# A nanobody against a putative quinol monooxygenase

The target was a putative quinol monooxygenase from Clostridiaceae. The site combined a helical surface with an adjoining β-strand.

Target sequence: MLTVVAKAIVKEEKIEEFKKYADEIIKETRKEEGNISYNLYEDSKNSNILTFIEFWRSEEDLQKHFNSKHFKEILPKMGELQKSETEINIYKEIR

Starting nanobody sequence: QVQLVETGGGLVQPGGSLRLSCTASGFTFSDYDMNWVRQAPGKGLEWLSGIDHGGRFKYYVDSVKGRFTISRDNAKNTLYLQMNSLQPDDTAVYFCARAEEDMAILPEDLDYWGQGTQVTVSS

This is the structural model for those sequences.
Amino acid sequence: MLTVVAKAIVKEEKIEEFKKYADEIIKETRKEEGNISYNLYEDSKNSNILTFIEFWRSEEDLQKHFNSKHFKEILPKMGELQKSETEINIYKEIR
Amino acid sequence: QVQLVETGGGLVQPGGSLRLSCTASGFTFSDYDMNWVRQAPGKGLEWLSGIDHGGRFKYYVDSVKGRFTISRDNAKNTLYLQMNSLQPDDTAVYFCARAEEDMAILPEDLDYWGQGTQVTVSS
């Protein structure tokens, strides 16, 4: 089982637009068989720091997600709303 | 013919830093996602980090988060790995590899590999 933490620092004036795209990718991603959960979080002190925390069944299922139509079409649009590149960190559950 | 050549390896003390470079030729570098993979003595391949063709997405295995930074210079056809806070467990041969698929995180999805560069972290 994998945990994915994807942190986005969003342009302040674009936060609501980012959340609209996030709603679309969340809806489609939760339909994927290998997705256990897929949620967006707001940093408790900085509302423009938005973080996806995701649980995936396997590395293979995460790879399928990265190759999916919704990931390839929506994520670049979300990237245009960010101040910087998206940092994606992948954790293996050990306990 | 695709060619990837790693440089920048060597011997370093614990806590030290190294910057690895990978020079690419024989293909349009800016069209491909690129990756770093390592192999410690007597162990299998460990995927470490990847970067998309435009440098907008950087992805890491947890063990190198915050210590290693992947980057690319598409004008120079060069991939980089900045390695800080090196520890003995980082001792390995480090490989540059081209991704067949976008956002590859599995070594079997990497189609061309360099010969590797040795990094040794020794107290």
């Amino acid at each position: 089982m994998l945990t994915v933490v994807a942190k986005a620092i969003v342009k302040e004036e674009k936060i609501e637009e980012f959340k609209k795209y996030a709603d679309e990718i969340i809806k489609e991603t939760r339909k994927e068989e290998g997705n256990i959960s897929y949620n967006l979080y707001e940093d408790s002190k900085n509302s423009n720091i938005l973080t996806f925390i995701e649980f995936w069944r396997s590395e293979e299922d995460l790879q399928k997600h990265f190759n999916s139509k919704h990931f390839k079409e929506i994520l670049p649009k979300m990237g245009e709303l960010q101040k910087s590149e998206t940092e994606i960190n992948i954790y293996k559950e050990i306990r | 013919q695709v060619q990837l050549v790693e440089t920048g390896g060597g011997l370093v003390q614990p806590g030290g830093s190294l910057r690895l470079s990978c020079t690419a030729s024989g293909f349009t570098f800016s069209d491909y996602d690129m990756n770093w993979v390592r192999q410690a003595p007597g162990k299998g391949l460990e995927w470490l980090s990847g970067i998309d063709h435009g440098g907008r997405f950087k992805y890491y295995v947890d063990s190198v988060k915050g210590r290693f930074t992947i980057s690319r210079d598409n004008a120079k056809n060069t991939l980089y790995l900045q390695m800080n806070s090196l520890q003995p467990d980082d001792t390995a041969v480090y490989f540059c590899a081209r991704a067949e698929e976008d956002m590859a995180i599995l070594p079997e999805d990497l189609d061309y590999w360099g010969q590797g560069t040795q990094v040794t972290v020794s107290s």

The nanobody's CDR2 loop and neighbouring framework paired with the strand, while CDR3 lay against the helices. All structures and outcomes were computed rather than measured, with binding assessed from models of each complex. Each variant was made from the baseline, the best design at that point. Residues are the binder's unless assigned to the target.

## Variant 1

Lysine 58 to valine, tyrosine 59 to valine and alanine 104 to leucine were combined. Lys58 had formed a salt bridge with target Glu85, Tyr59 had rested on target Ile88, and Ala104 had grazed target Gln63. The variant was predicted to bind more weakly. It gave no reliable model, although losing both a charge pair and aromatic packing was a plausible cause.

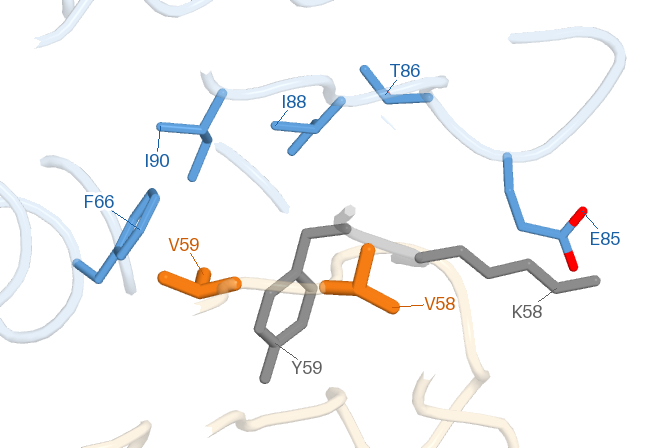
Lysine 58 to valine and tyrosine 59 to valine near target Glu85 and Ile88, with old side chains gray, new ones orange and target residues blue. In every panel, a dashed line is a polar contact in that particular model; the text counts only contacts that most of the models share.

## Variant 2

Lysine 58 to tyrosine and tyrosine 59 to phenylalanine accompanied methionine 103 to arginine, where Met103 had contacted target Phe66 and Phe71. Predicted binding weakened, and the pose was uncertain. A charge probably suited that aromatic patch poorly, though its effect was not isolated.

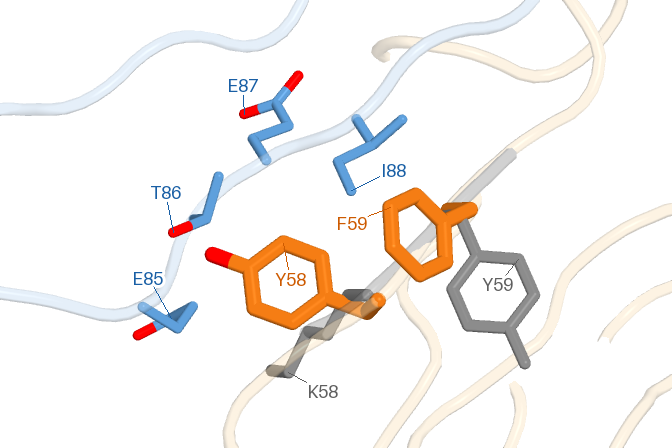
Lysine 58 to tyrosine and tyrosine 59 to phenylalanine, overlaid on the baseline pose near target Glu85 and Ile88.

## Variant 3

Arginine 56 to leucine, phenylalanine 57 to arginine and leucine 106 to glycine replaced residues touching, respectively, the target's Gly79, its Leu75 and Thr86, and its Glu59. Weaker binding was predicted, without a dependable structure. Removing hydrophobic side chains from both loops may have contributed.

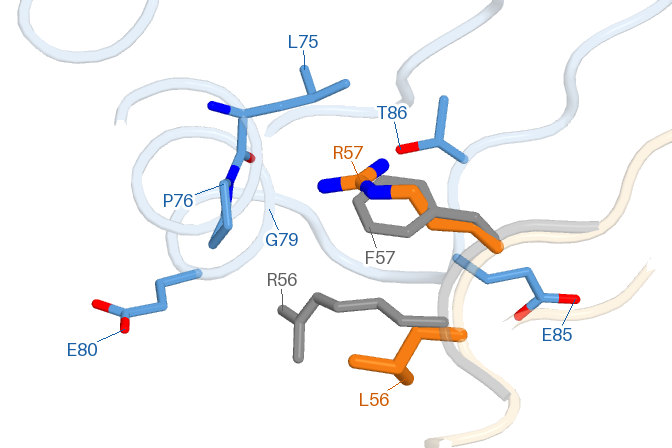
Arginine 56 to leucine and phenylalanine 57 to arginine, overlaid near target Leu75 and Gly79.

## Variant 4

Isoleucine 105 to leucine altered a side chain lying against target Glu59, Leu62 and Phe66. This variant was predicted to bind more weakly and could not be placed confidently. Because the two residues are isomers, shape seemed to matter beyond hydrophobicity.

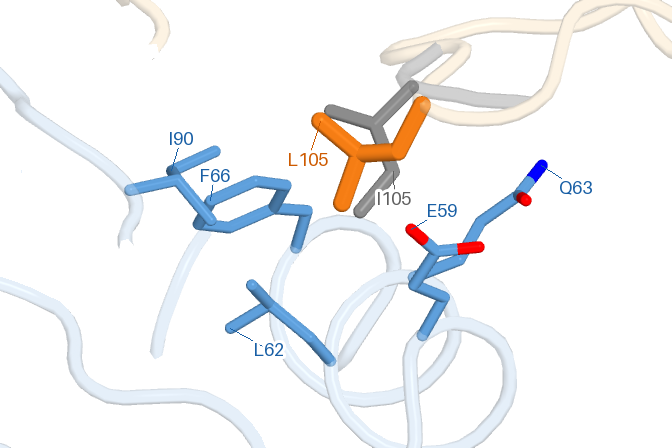
Isoleucine 105 to leucine beside target Leu62 and Phe66.

## Variant 5

Glycine 55 to lysine and lysine 58 to glutamine, both beside target Glu85, joined leucine 106 to tyrosine, against target Glu59. Binding was predicted to weaken. Glutamine cannot form Lys58's salt bridge, but the unresolved pose left the cause open.

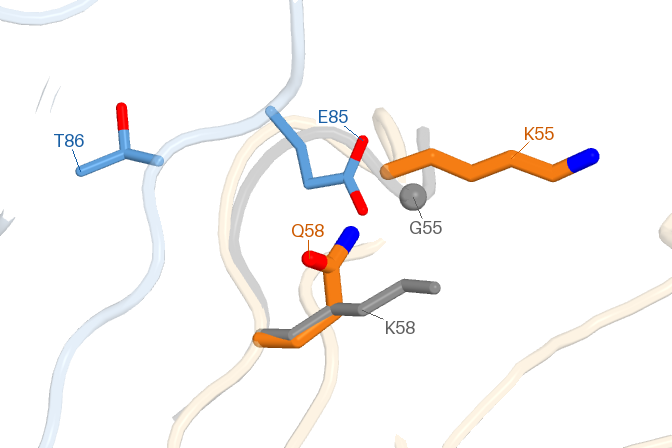
Glycine 55 to lysine and lysine 58 to glutamine, overlaid near target Glu85.

## Variant 6

Lysine 58 to tyrosine and tyrosine 59 to phenylalanine recurred along the target strand, now with alanine 104 to glycine near target Gln63. The prediction was weaker binding, with no settled pose. Since Met103 was intact, suspicion fell on the strand pair, although glycine may also have loosened CDR3.

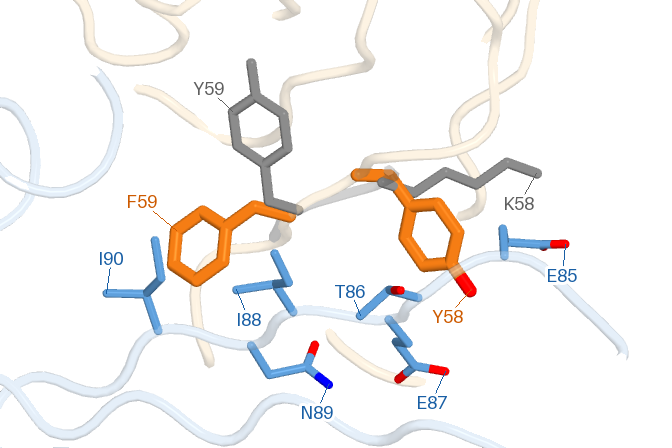
Lysine 58 to tyrosine and tyrosine 59 to phenylalanine, overlaid along target Glu85 to Ile90.

## Variant 7

Tyrosine 59 to aspartate, glutamate 101 to arginine and leucine 106 to tyrosine changed residues meeting target Ile88, Asn67 (lightly) and Glu59, respectively. The variant was predicted to bind more weakly. Its geometry was unreliable, but aspartate was presumably a poor partner for the target's nonpolar Ile88.

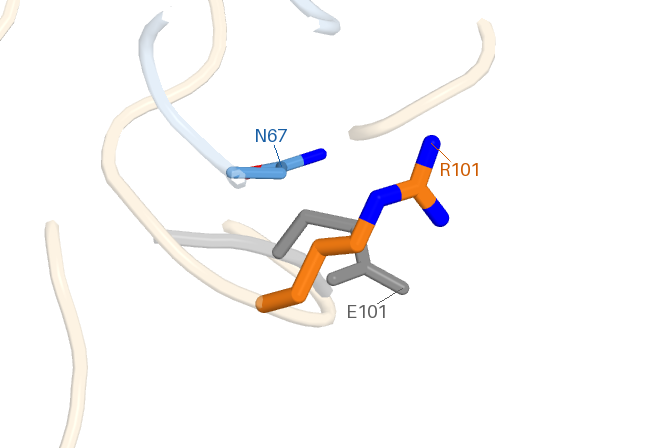
Glutamate 101 to arginine, overlaid near target Asn67.

## Variant 8

Arginine 56 to leucine and phenylalanine 57 to tyrosine, facing target Gly79 and Leu75, came with glutamate 100 to lysine, at a position lacking steady contact. Predicted binding was essentially unchanged, and the baseline stood. Leu56 lost the contacts with target Gly79, while Tyr57 kept its packing and hydrogen-bonded to the backbone of target Leu75. The backbone of Asp102 also bonded to target Asn67, so gains may have offset losses.

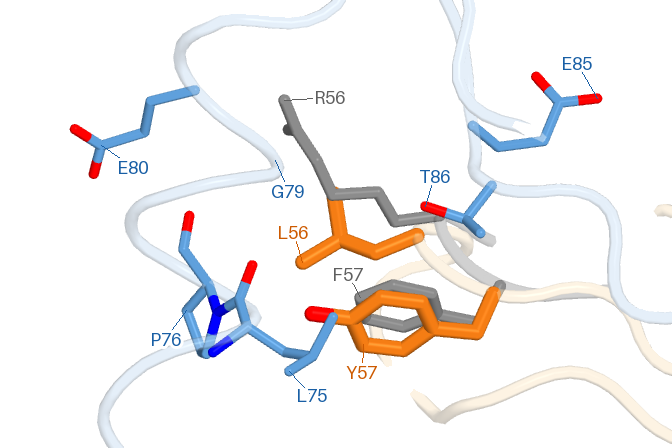
Arginine 56 to leucine and phenylalanine 57 to tyrosine near target Leu75 and Gly79.

## Variant 9

Phenylalanine 57 to leucine, tyrosine 59 to histidine and leucine 106 to isoleucine affected contacts with target Leu75, Ile88 and Glu59. Computed binding was weaker, and no trustworthy pose emerged. The smaller CDR2 side chains perhaps covered the nonpolar surface less well.

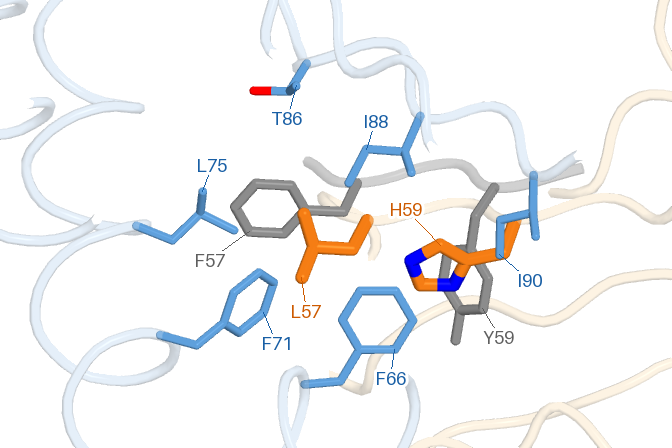
Phenylalanine 57 to leucine and tyrosine 59 to histidine near target Leu75 and Ile88.

## Variant 10

Tyrosine 59 to aspartate and glutamate 101 to histidine, near target Ile88 and Asn67, accompanied aspartate 102 to tyrosine, where the backbone had bonded to target Gln63. The combination was predicted to bind more weakly. Without a reliable model, Asp59 was again only a suspect.

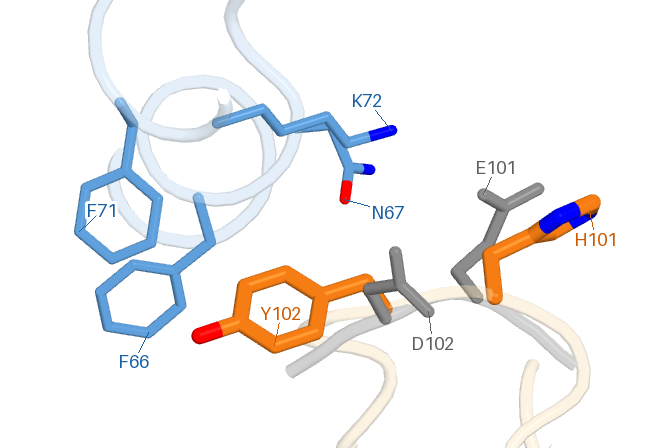
Glutamate 101 to histidine and aspartate 102 to tyrosine, overlaid near target Asn67 and Lys72.

## Variant 11

Tyrosine 59 to methionine, methionine 103 to tryptophan and isoleucine 105 to serine replaced residues that together covered target Leu62, Phe66, Phe71 and Ile88. Predicted binding fell, and placement was uncertain. Tryptophan may have been too bulky, or serine too small and polar.

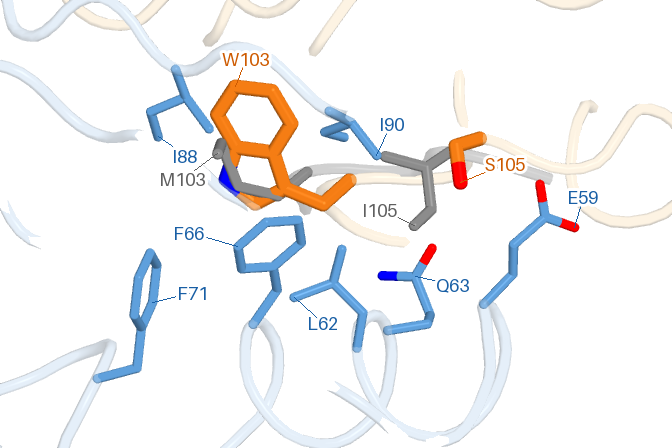
Methionine 103 to tryptophan and isoleucine 105 to serine, overlaid near target Leu62, Phe66 and Phe71.

## Variant 12

Glycine 55 to arginine added a side chain where the binder had only brushed target Glu85. The variant was predicted to bind far more tightly and became the baseline. Arg55 still made little contact, Phe57 gained packing against target Phe71 and Ile88, and Lys58 lost its packing and salt bridge with target Glu85. CDR2 may have settled differently, but Arg55's own contacts did not explain the gain.

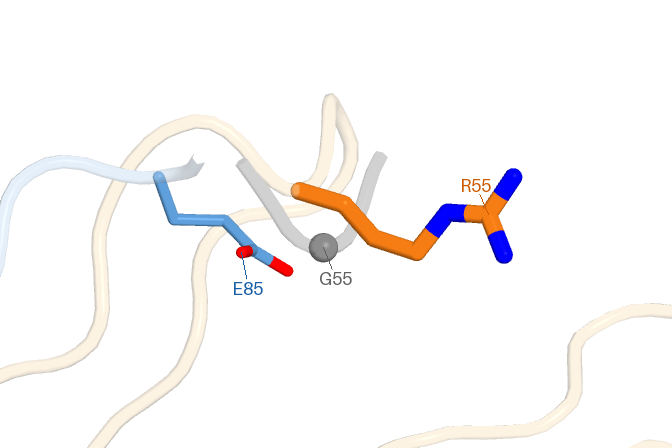
Glycine 55 to arginine beside target Glu85.

## Variant 13

Phenylalanine 57 to tryptophan, lysine 58 to arginine and aspartate 109 to threonine were combined. Phe57 had touched target Phe71, Leu75, Thr86 and Ile88, Lys58 had paired with the strand, and Asp109 had grazed target Gln63. Binding was predicted to be weaker. Arg58 formed a salt bridge with target Glu85, but Trp57 missed target Phe71, and CDR3 both gained and lost contacts, so no single cause stood out.

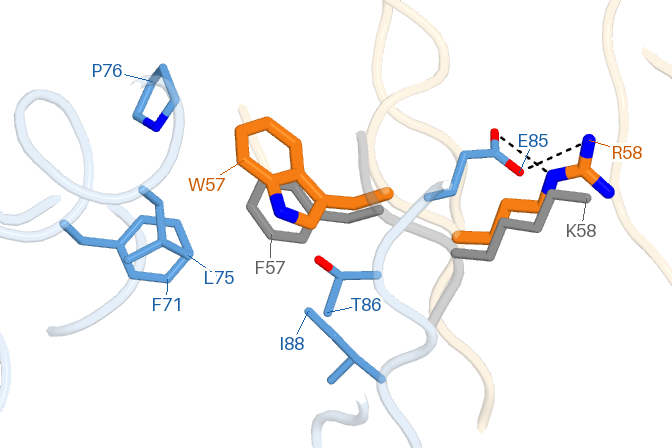
Phenylalanine 57 to tryptophan and lysine 58 to arginine near target Phe71, Leu75 and Glu85.

## Variant 14

Methionine 103 to aspartate changed only the residue resting on target Phe66 and Phe71. The variant was predicted to bind far more weakly. No credible pose resulted, probably because burying a short, charged side chain against aromatic rings is costly.

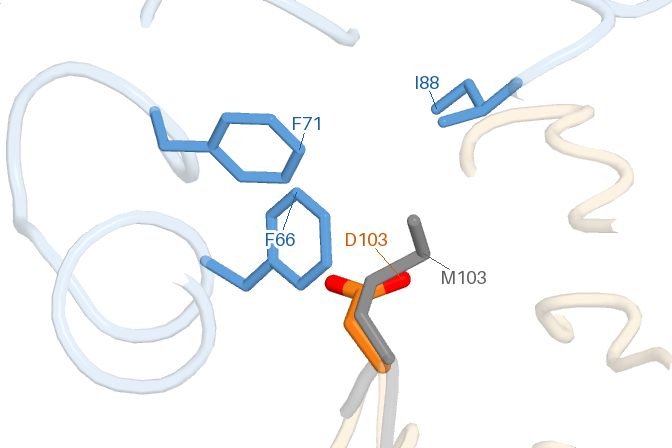
Methionine 103 to aspartate beside target Phe66 and Phe71.

## Variant 15

Methionine 103 to leucine altered the same contact with the target's phenylalanines. Far weaker binding was predicted. Leu103 still touched both rings, although Asp102 lost its backbone hydrogen bond to target Gln63. The contacts hardly explained so large an effect, but methionine's flexible, unbranched chain may have fitted better.

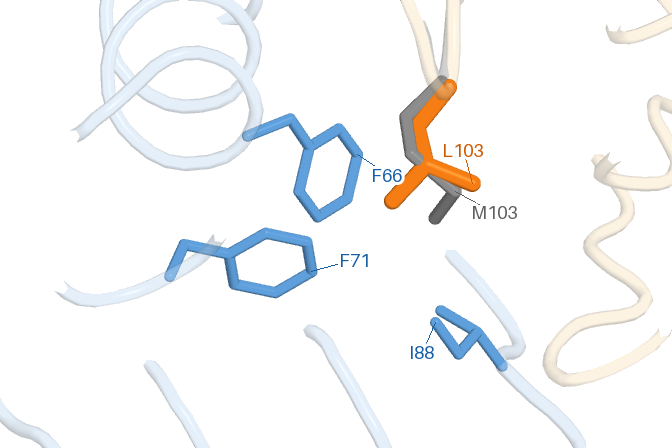
Methionine 103 to leucine beside target Phe66 and Phe71.

## Variant 16

Phenylalanine 57 to glutamate and isoleucine 105 to leucine, both on the target's hydrophobic surface, joined glutamate 101 to aspartate, where the baseline hydrogen-bonded to target Asn67. The variant was predicted to bind more weakly. Asp101 lost that bond, Leu105 exchanged target Glu59 for Gln63 as a packing partner, and neither Glu57 nor Met103 reached target Phe71. These losses apparently outweighed gains that included a salt bridge from Asp102 to target Lys72.

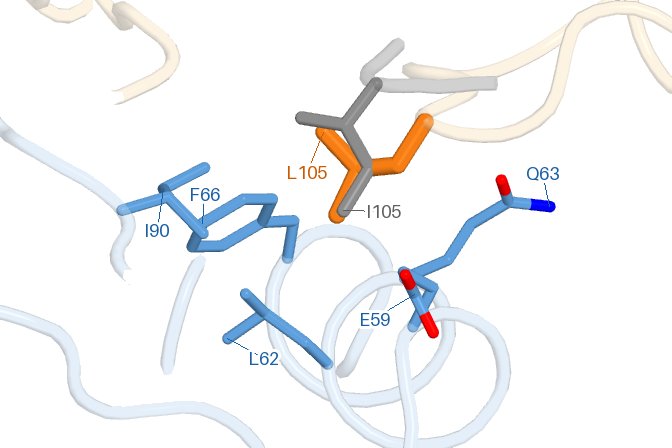
Isoleucine 105 to leucine near target Glu59, Gln63 and Phe66.

## Variant 17

Histidine 53 to tyrosine, arginine 55 to glycine and aspartate 109 to tyrosine were combined. His53 had lacked steady contact, while Arg55 and Asp109 had skimmed target Glu85 and Gln63. The variant was predicted to bind far more tightly and became the baseline. Tyr109 lay against target Gln63, Tyr53 grazed target Pro76, and CDR2 gained packing on target Gly79 and Glu85. However, Phe57 left target Phe71, and Glu101 and Asp102 lost hydrogen bonds. Added aromatic surface at the rim may have helped, but no mutation could be credited alone.

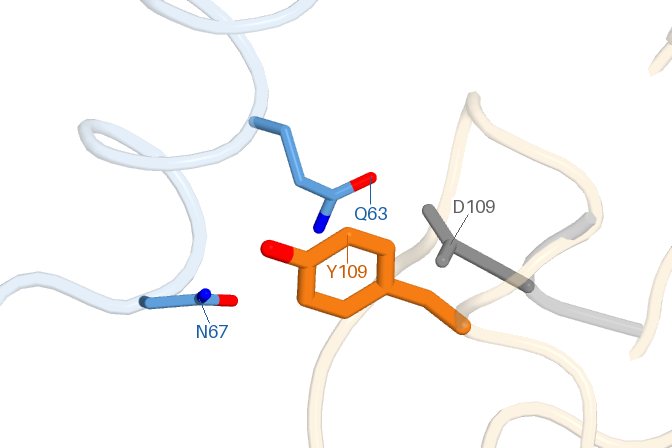
Aspartate 109 to tyrosine near target Gln63 and Asn67.

## What the predictions favored

Variant 17 was the best overall and was predicted to bind far more tightly than the start. With Gly55 restored, it differed only by Tyr53 and Tyr109.

Final sequence: QVQLVETGGGLVQPGGSLRLSCTASGFTFSDYDMNWVRQAPGKGLEWLSGIDYGGRFKYYVDSVKGRFTISRDNAKNTLYLQMNSLQPDDTAVYFCARAEEDMAILPEYLDYWGQGTQVTVSS

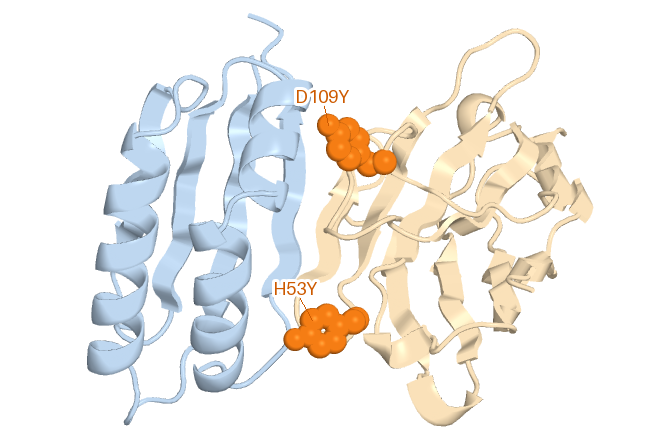
The final complex, with the target pale blue, the binder pale orange, and Tyr53 and Tyr109 as orange spheres.

The predictions favored a binder whose backbone at positions 56, 58, 60 and 62 paired with target Thr86, Ile88 and Ile90. They also favored aromatic residues at 57 and 59, methionine at 103 and isoleucine at 105, covering the hydrophobic surface around target Leu62, Phe66, Leu75 and Ile88. At the rim, the preferred design paired Lys58 with target Glu85 and Asp102 with target Lys72, set Leu106 against target Glu59, and carried tyrosines at 53 and 109 together.

Single mutations argued against aspartate or leucine at 103 and leucine at 105. Combined mutations argued, less certainly, against charged or smaller residues at 57 and 59, and against removing the positive charge at 58.